Mutating a nanobody against Roseiconus lacunae thioredoxin

Target thioredoxin: MKEIGESDFQSVVLDSEGVVLVDFWATWCGPCQRQGPVIDELSTEMGKQFVFAKVDIDQHPNLAYEYGIEALPTLMVFKGGKAVEQLVGMHDADQLRKSLESAAAE

Starting nanobody (VHH): QVQLVESGGGLVQAGGSLRLSCGASGTTSPFDYMGWYRQASGKQRELVASILIDGSTNYADSVKGRFTISRDNAKNTVYLQMNSLKPEDTAVYYCKAAVLLEDGSIFYWGQGTQVTVSS

The predicted pose of the binder on its target:
């Protein structure tokens, strides 16, 4: 899973024509530490079809502000550079797969 | 509802000191994470210092040795002692606090307090 921030958010997420999953997280967030491996495994399964990235909100607080992130982890699904779903809290692989496939079918 | 209120900002001469406070209302439980962030005019908000419920701290390189974060869990309050202030420390300073839950975390921001350091 690629770690991104303000310098590459535009090119990785907003300029993408496909579906991107962004994991907003922080180092002090225990549940975020459990969410990461789930997404890493999913990225191995689906990484040719979907883009997977993470943003450390303490290193990039303006991105968290821009997208209204008030809880962690928060997973956002983008399609064609537009946010189409926001998933607050931990989600398992099946939930994330459904969200990604749904965004792709739109 | 949880509210964070910063105080202690103001105008100070270079080399001077200020002590910021951030008090919480709407909860009696200590936060798992508390921190100070700052945003200078026209710049990105940045982490200045943070402190966990166990007392462990983290500081931005630009403030190490000059700033000290501390917390009083009984008062549910976080402090930032700022010594040897420089004009580049001029910014709006924001308090942030977070509660860890079993499957996630929730965090809150204060409204900010202005610190102005004149040369």
């Amino acid at each position: 899973m690629k770690e991104i921030g303000e310098s590459d958010f535009q090119s990785v997420v907003l300029d993408s024509e496909g579906v991107v999953l962004v994991d907003f997280w922080a180092t002090w967030c225990g549940p975020c530490q459990r969410q990461g491996p789930v997404i890493d495994e999913l990225s191995t399964e689906m990484g040719k079809q979907f883009v997977f990235a993470k943003v450390d909100i303490d290193q990039h607080p303006n991105l968290a502000y821009e997208y209204g992130i008030e809880a962690l982890p928060t997973l956002m699904v983008f399609k064609g550079g537009k946010a189409v779903e926001q998933l607050v809290g931990m989600h398992d692989a099946d939930q994330l797969r459904k969200s990604l496939e749904s965004a792709a079918a739109e | 509802q949880v509210q964070l209120v910063e105080s202690g900002g103001g105008l100070v001469q270079a080399g001077g000191s200020l002590r910021l406070s951030c008090g919480a209302s709407g909860t009696t439980s200590p936060f798992d994470y508390m921190g100070w962030y700052r945003q200078a005019s026209g710049k990105q908000r940045e982490l200045v210092a943070s402190i966990l419920i166990d007392g462990s701290t983290n500081y931005a390189d630009s403030v190490k040795g000059r700033f000290t974060i501390s917390r009083d869990n009984a008062k549910n309050t976080v402090y930032l002692q700022m010594n040897s202030l420089k004009p580049e420390d001029t910014a709006v300073y924001y308090c942030k606090a977070a509660v860890l839950l079993e499957d996630g975390s929730i965090f809150y921001w204060g409204q900010g307090t202005q610190v102005t350091v004149s040369s």

The site centred on target W28, beside the active-site C29, and took in P31, R34, the stretch from I57 to Y65, the I69 to P73 loop and M90. The binder's CDR3 lay along that loop, while its framework made polar contacts: Y37 and K96 with target D58, and Q44 with target N62. Numbering is sequential along each chain and follows no antibody scheme.

All structures and outcomes here came from computer prediction, and none was confirmed by experiment. Each variant was compared with the baseline, the best design up to that point, which at first was the starting nanobody.

L100F, in CDR3, was predicted to bind worse. Leucine had rested against the indole ring of target W28, but the phenylalanine variant could not be placed reliably. A rigid aromatic ring may have been too bulky there.

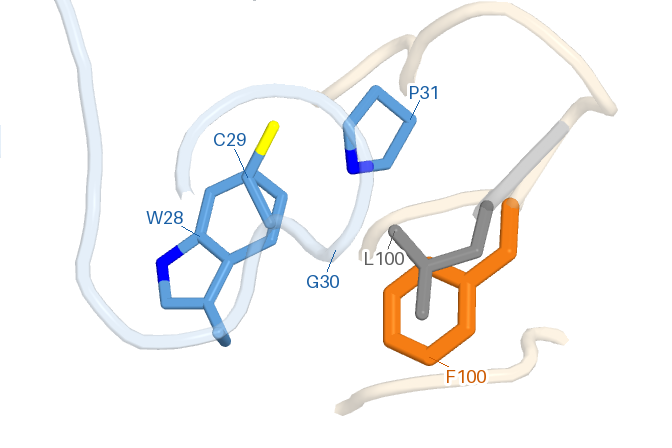
L100F beside target W28, C29 and P31, with the old side chain gray, the new one orange and target residues blue. Here and below, any dashes link polar atoms that lie close in one sampled model; only those that persist from model to model count as bonds in the text.

Y33M, in CDR1, left predicted affinity about the same and was not kept. Methionine covered target W28 as tyrosine had, and binder L52 now packed against it too. A long, flexible nonpolar chain could apparently stand in for the ring.

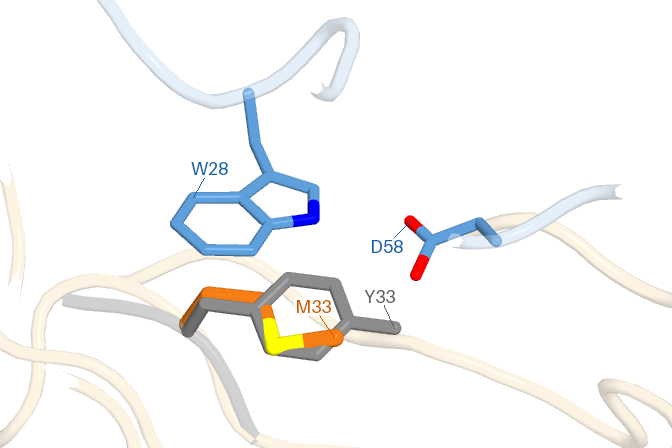
Y33M with target W28 and D58.

Y33H, combined with D103A and F107H in CDR3, underperformed in silico and left the binding mode uncertain. Binder D103 had made a main-chain hydrogen bond with target M90. F107 had made one with target E70 while nestling among I57 and I69 to L72. Polar histidine may have suited that largely nonpolar patch poorly, though no mutation was isolated.

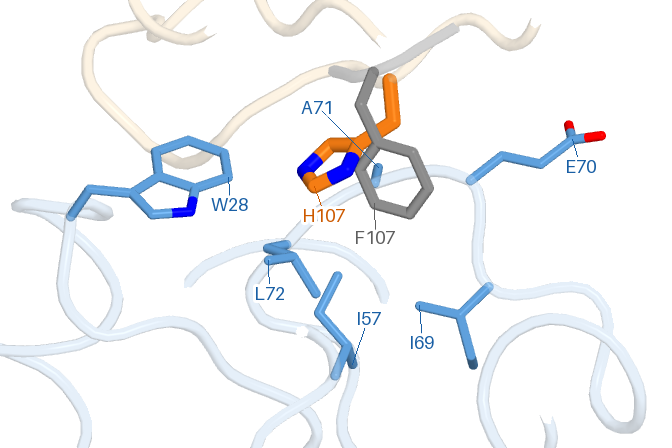
F107H with target I57, I69 and L72.

L52Y, in CDR2, lowered predicted affinity. Leucine had only grazed target W28, and the tyrosine variant found no dependable placement. The larger ring may have crowded this edge, but the contacts offered no clear explanation.

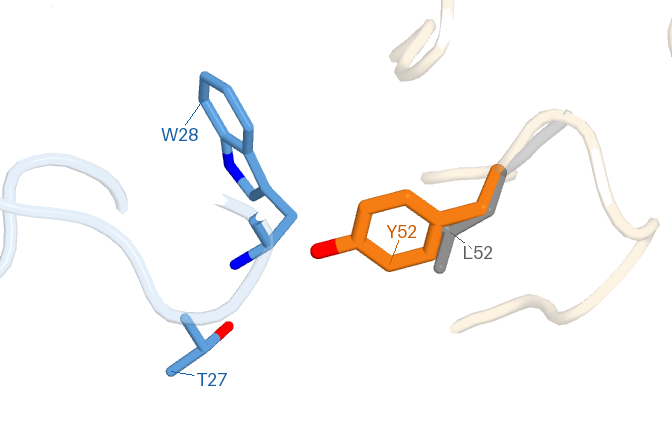
L52Y near target T27 and W28, with the variant laid onto the earlier design's pose.

The CDR3 mutations A98L, G104S and F107Y were together predicted to destabilize the complex, whose geometry became unclear. Binder A98 had sat against target W28, and G104 had brushed P31, L72 and P73. Every change added bulk, perhaps more than the interface could accommodate.

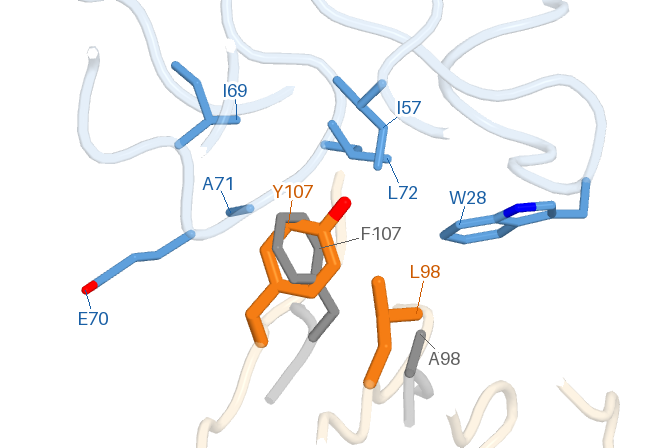
F107Y and A98L with target W28, I69 and L72.

F107V was predicted to bind worse and gave no trustworthy arrangement. Valine is hydrophobic but short and branched next to the backbone, so it probably could not reach far enough into the patch around target I69 and L72.

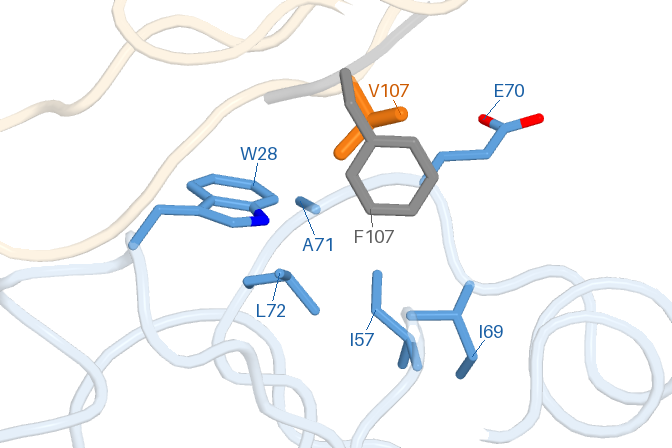
F107V with target I57, I69 and L72.

Predicted affinity also fell with L52Y, D103K and F107G, and the docking was unresolved. Lysine reversed the charge near target M90, while glycine removed the side chain that had met I69 and L72. Since L52Y had already underperformed alone, the cost of the other two was unknown.

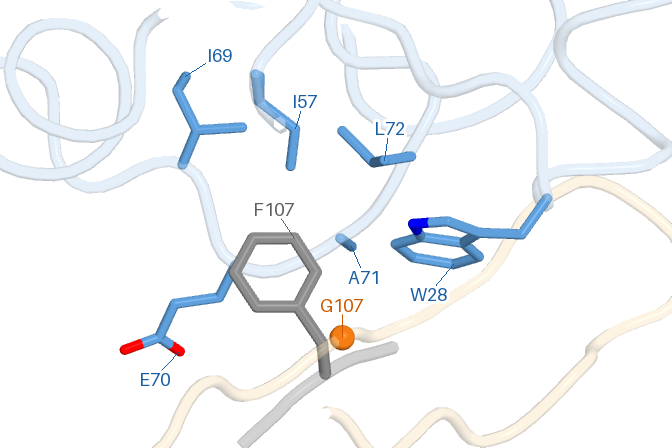
F107G with target I57, I69 and L72.

Y33T underperformed in silico, with no reliable model of the complex. Set beside the tolerated methionine, this suggested that short, polar threonine offered too little surface to cover target W28.

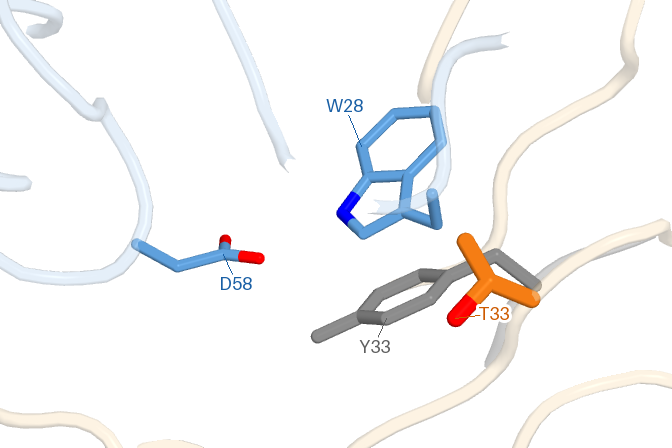
Y33T with target W28 and D58.

L100M made little difference to predicted binding and was not adopted. Methionine kept the contact with target W28 and reached C29, but binder S105 lost its side-chain hydrogen bond to the backbone of target L72. Gain and loss may have cancelled.

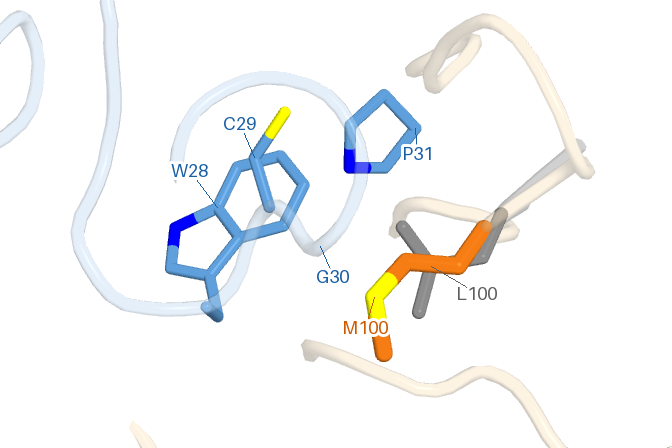
L100M with target W28 and C29.

L101I, S105D and F107A, all in CDR3, were predicted to bind far worse, leaving no credible placement. Binder L101 had barely reached target P31, whereas S105 had bonded to L72 through both backbone and side chain. Aspartate may have been costly to bury there, and alanine would have removed most of the packing at 107, but these effects could not be separated.

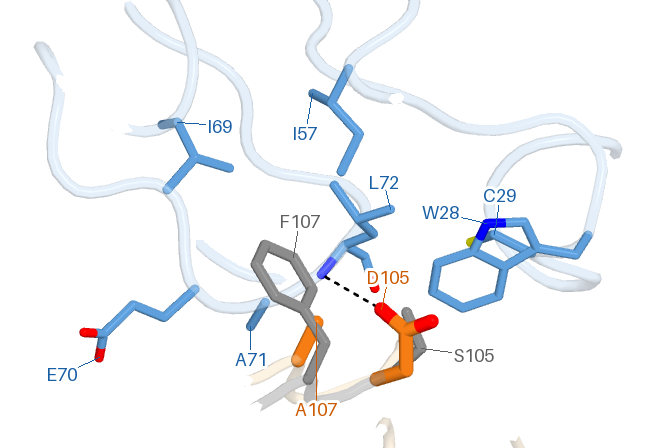
S105D and F107A with target W28, I69 and L72.

The CDR3 combination E102F, G104W and I106L lowered predicted affinity and left the orientation in doubt. The backbone of binder E102 had hydrogen-bonded to target R34, and I106 had skimmed E70 and A71. Tryptophan in place of glycine could have crowded target P31 and P73 or strained the binder's loop, though it was not tested alone.

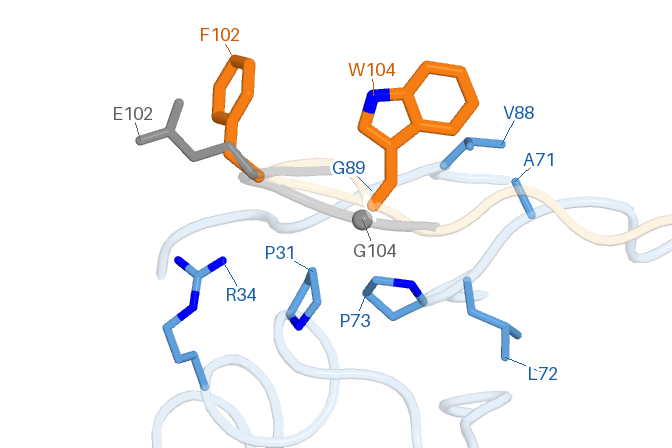
G104W and E102F with target P31, R34 and P73.

L100I, E102I and S105A together were predicted to bind better and became the new baseline. Binder I100 kept target W28 and added P31, while I102 retained the backbone bond to R34. A105 gave up serine's side-chain bond to target L72, kept the main-chain one and touched W28, against which binder L52 also settled. More nonpolar contact around the tryptophan plausibly helped, but no single mutation could be credited.

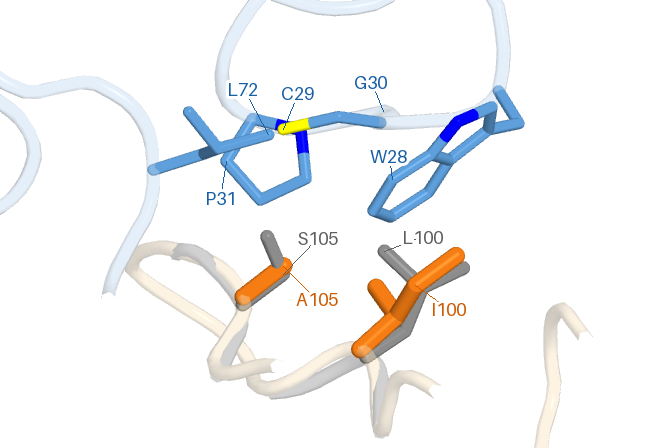
S105A and L100I with target W28, P31 and L72.

On this baseline, I102F, D103F and F107K were predicted to destabilize the complex greatly, and its structure was uncertain. All three positions had made backbone bonds, to target R34, M90 and E70 respectively. Two new rings might have disturbed these, and lysine brought a charge to the nonpolar patch.

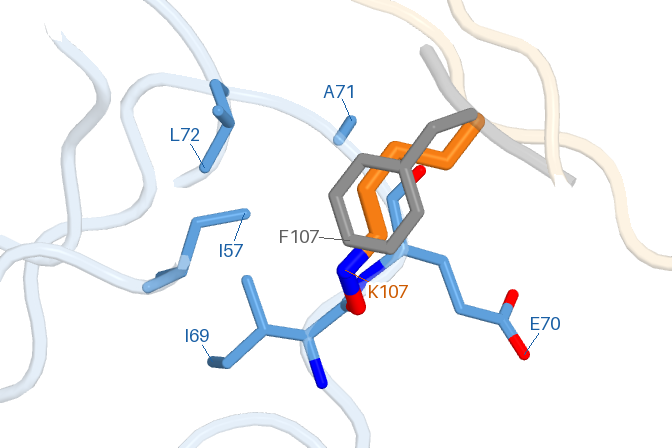
F107K with target I57, I69 and L72.

Y33F, D103E and A105K gave much lower predicted affinity and no convincing complex. The first two were chemically conservative. Lysine was the likeliest strain, putting a long, charged chain where alanine had fitted by target W28 and L72, but that remained an inference.

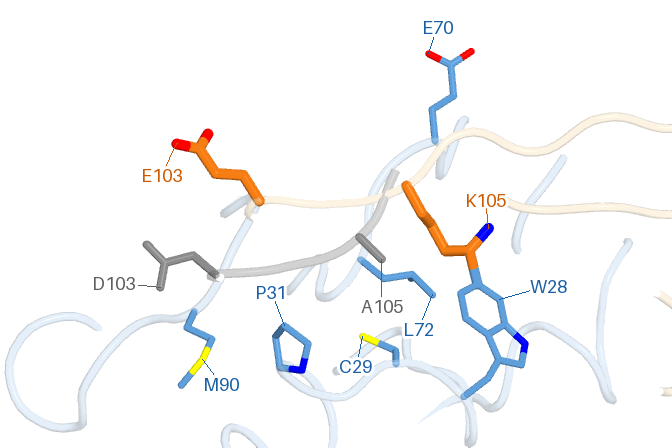
A105K and D103E with target W28, L72 and M90.

A98Y, I102Y and I106E underperformed by a wide margin in silico, with no settled binding mode. Tyrosine may have overfilled the space between binder position 98 and target W28. Glutamate replaced an isoleucine that now leaned on target A71, and could also have been repelled by neighbouring E70.

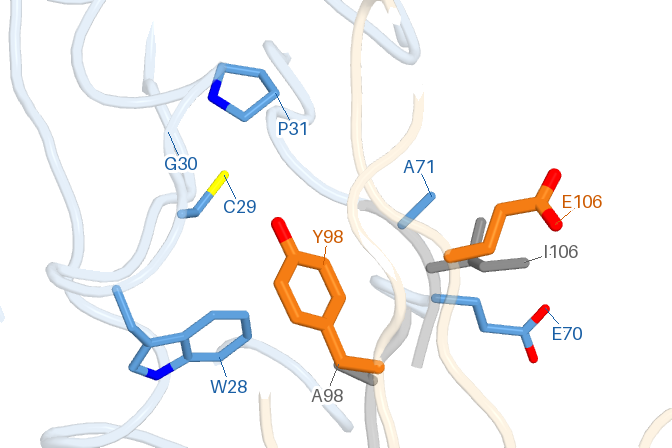
A98Y and I106E with target W28, E70 and A71.

Y33R, G104H and A105L were predicted to bind far worse, and the nanobody's position was unreliable. Arginine put a charge beside target W28, while the other mutations enlarged two small residues near L72. Any of them might have hindered the close approach needed for backbone pairing.

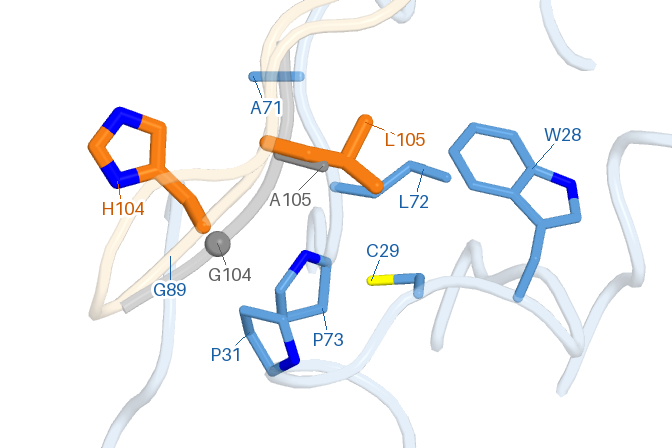
A105L and G104H with target W28, P31 and L72.

With Y33F, I102L and F107R, predicted affinity dropped sharply and no firm placement emerged. The changes near target W28 and R34 were mild, so burying arginine's charge by I69 and L72 seemed the likeliest penalty, although Y33F had never been tested alone.

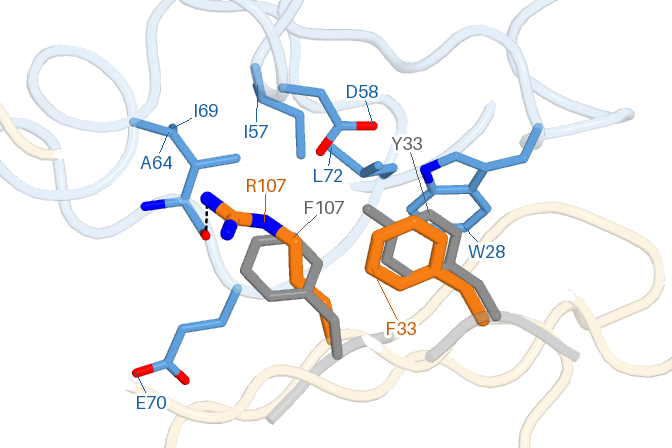
F107R and Y33F with target W28, I69 and L72.

I102H left predicted binding essentially unchanged, and isoleucine stayed. Histidine kept the bond to target R34, as glutamate and isoleucine had. Because that bond came from the binder's backbone, the side chain probably mattered little.

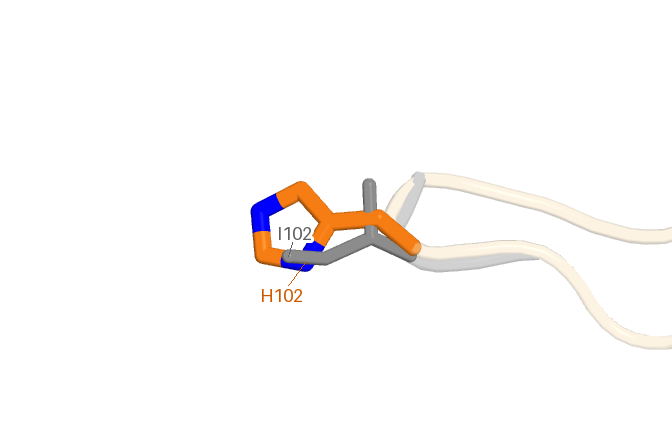
I102H, with no target residue close enough to be drawn.

F107L was predicted to bind far better and became the baseline. Leucine kept the main-chain bond with target E70 and the packing against I69, E70 and L72. It released target I57 and A71 and reached W28, which binder A105 stopped touching. Longer than valine and less bulky than phenylalanine, it may simply have matched the hollow better.

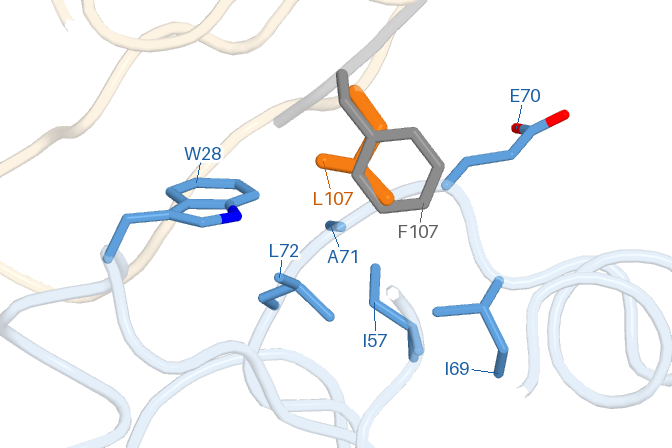
F107L with target W28, I69 and L72.

That variant was the best overall, carrying L100I, E102I, S105A and F107L. It far outperformed the starting nanobody in silico, and its interface was modelled with confidence.

Final nanobody: QVQLVESGGGLVQAGGSLRLSCGASGTTSPFDYMGWYRQASGKQRELVASILIDGSTNYADSVKGRFTISRDNAKNTVYLQMNSLKPEDTAVYYCKAAVILIDGAILYWGQGTQVTVSS

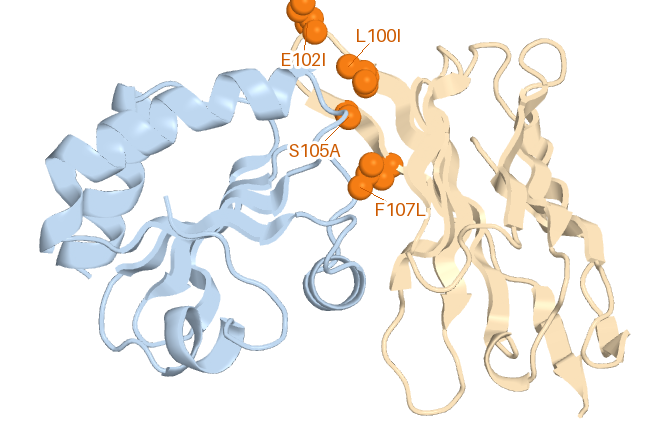
The final complex, with the target pale blue, the binder pale orange and side chains that differ from the start as orange spheres.

For this target, the predictions favored a nonpolar collar around W28, formed by binder Y33, L52, A98, I100 and L107. Position 33 accepted tyrosine or methionine, and position 100 a medium aliphatic chain or methionine. The clearest single gain came from leucine at 107, between target W28, I69 and L72. Binder positions 102, 103, 105 and 107 supplied backbone hydrogen bonds to target R34, M90, L72 and E70, with some side-chain freedom at 102. Framework Y37 and K96 held target D58 through a hydrogen bond and a salt bridge, but were never varied.

The predictions disfavored valine at 107, threonine at 33, tyrosine at 52 and phenylalanine at 100. On weaker evidence from combined mutations, they also favored keeping 98, 104 and 105 small and keeping charge away from 105, 106 and 107.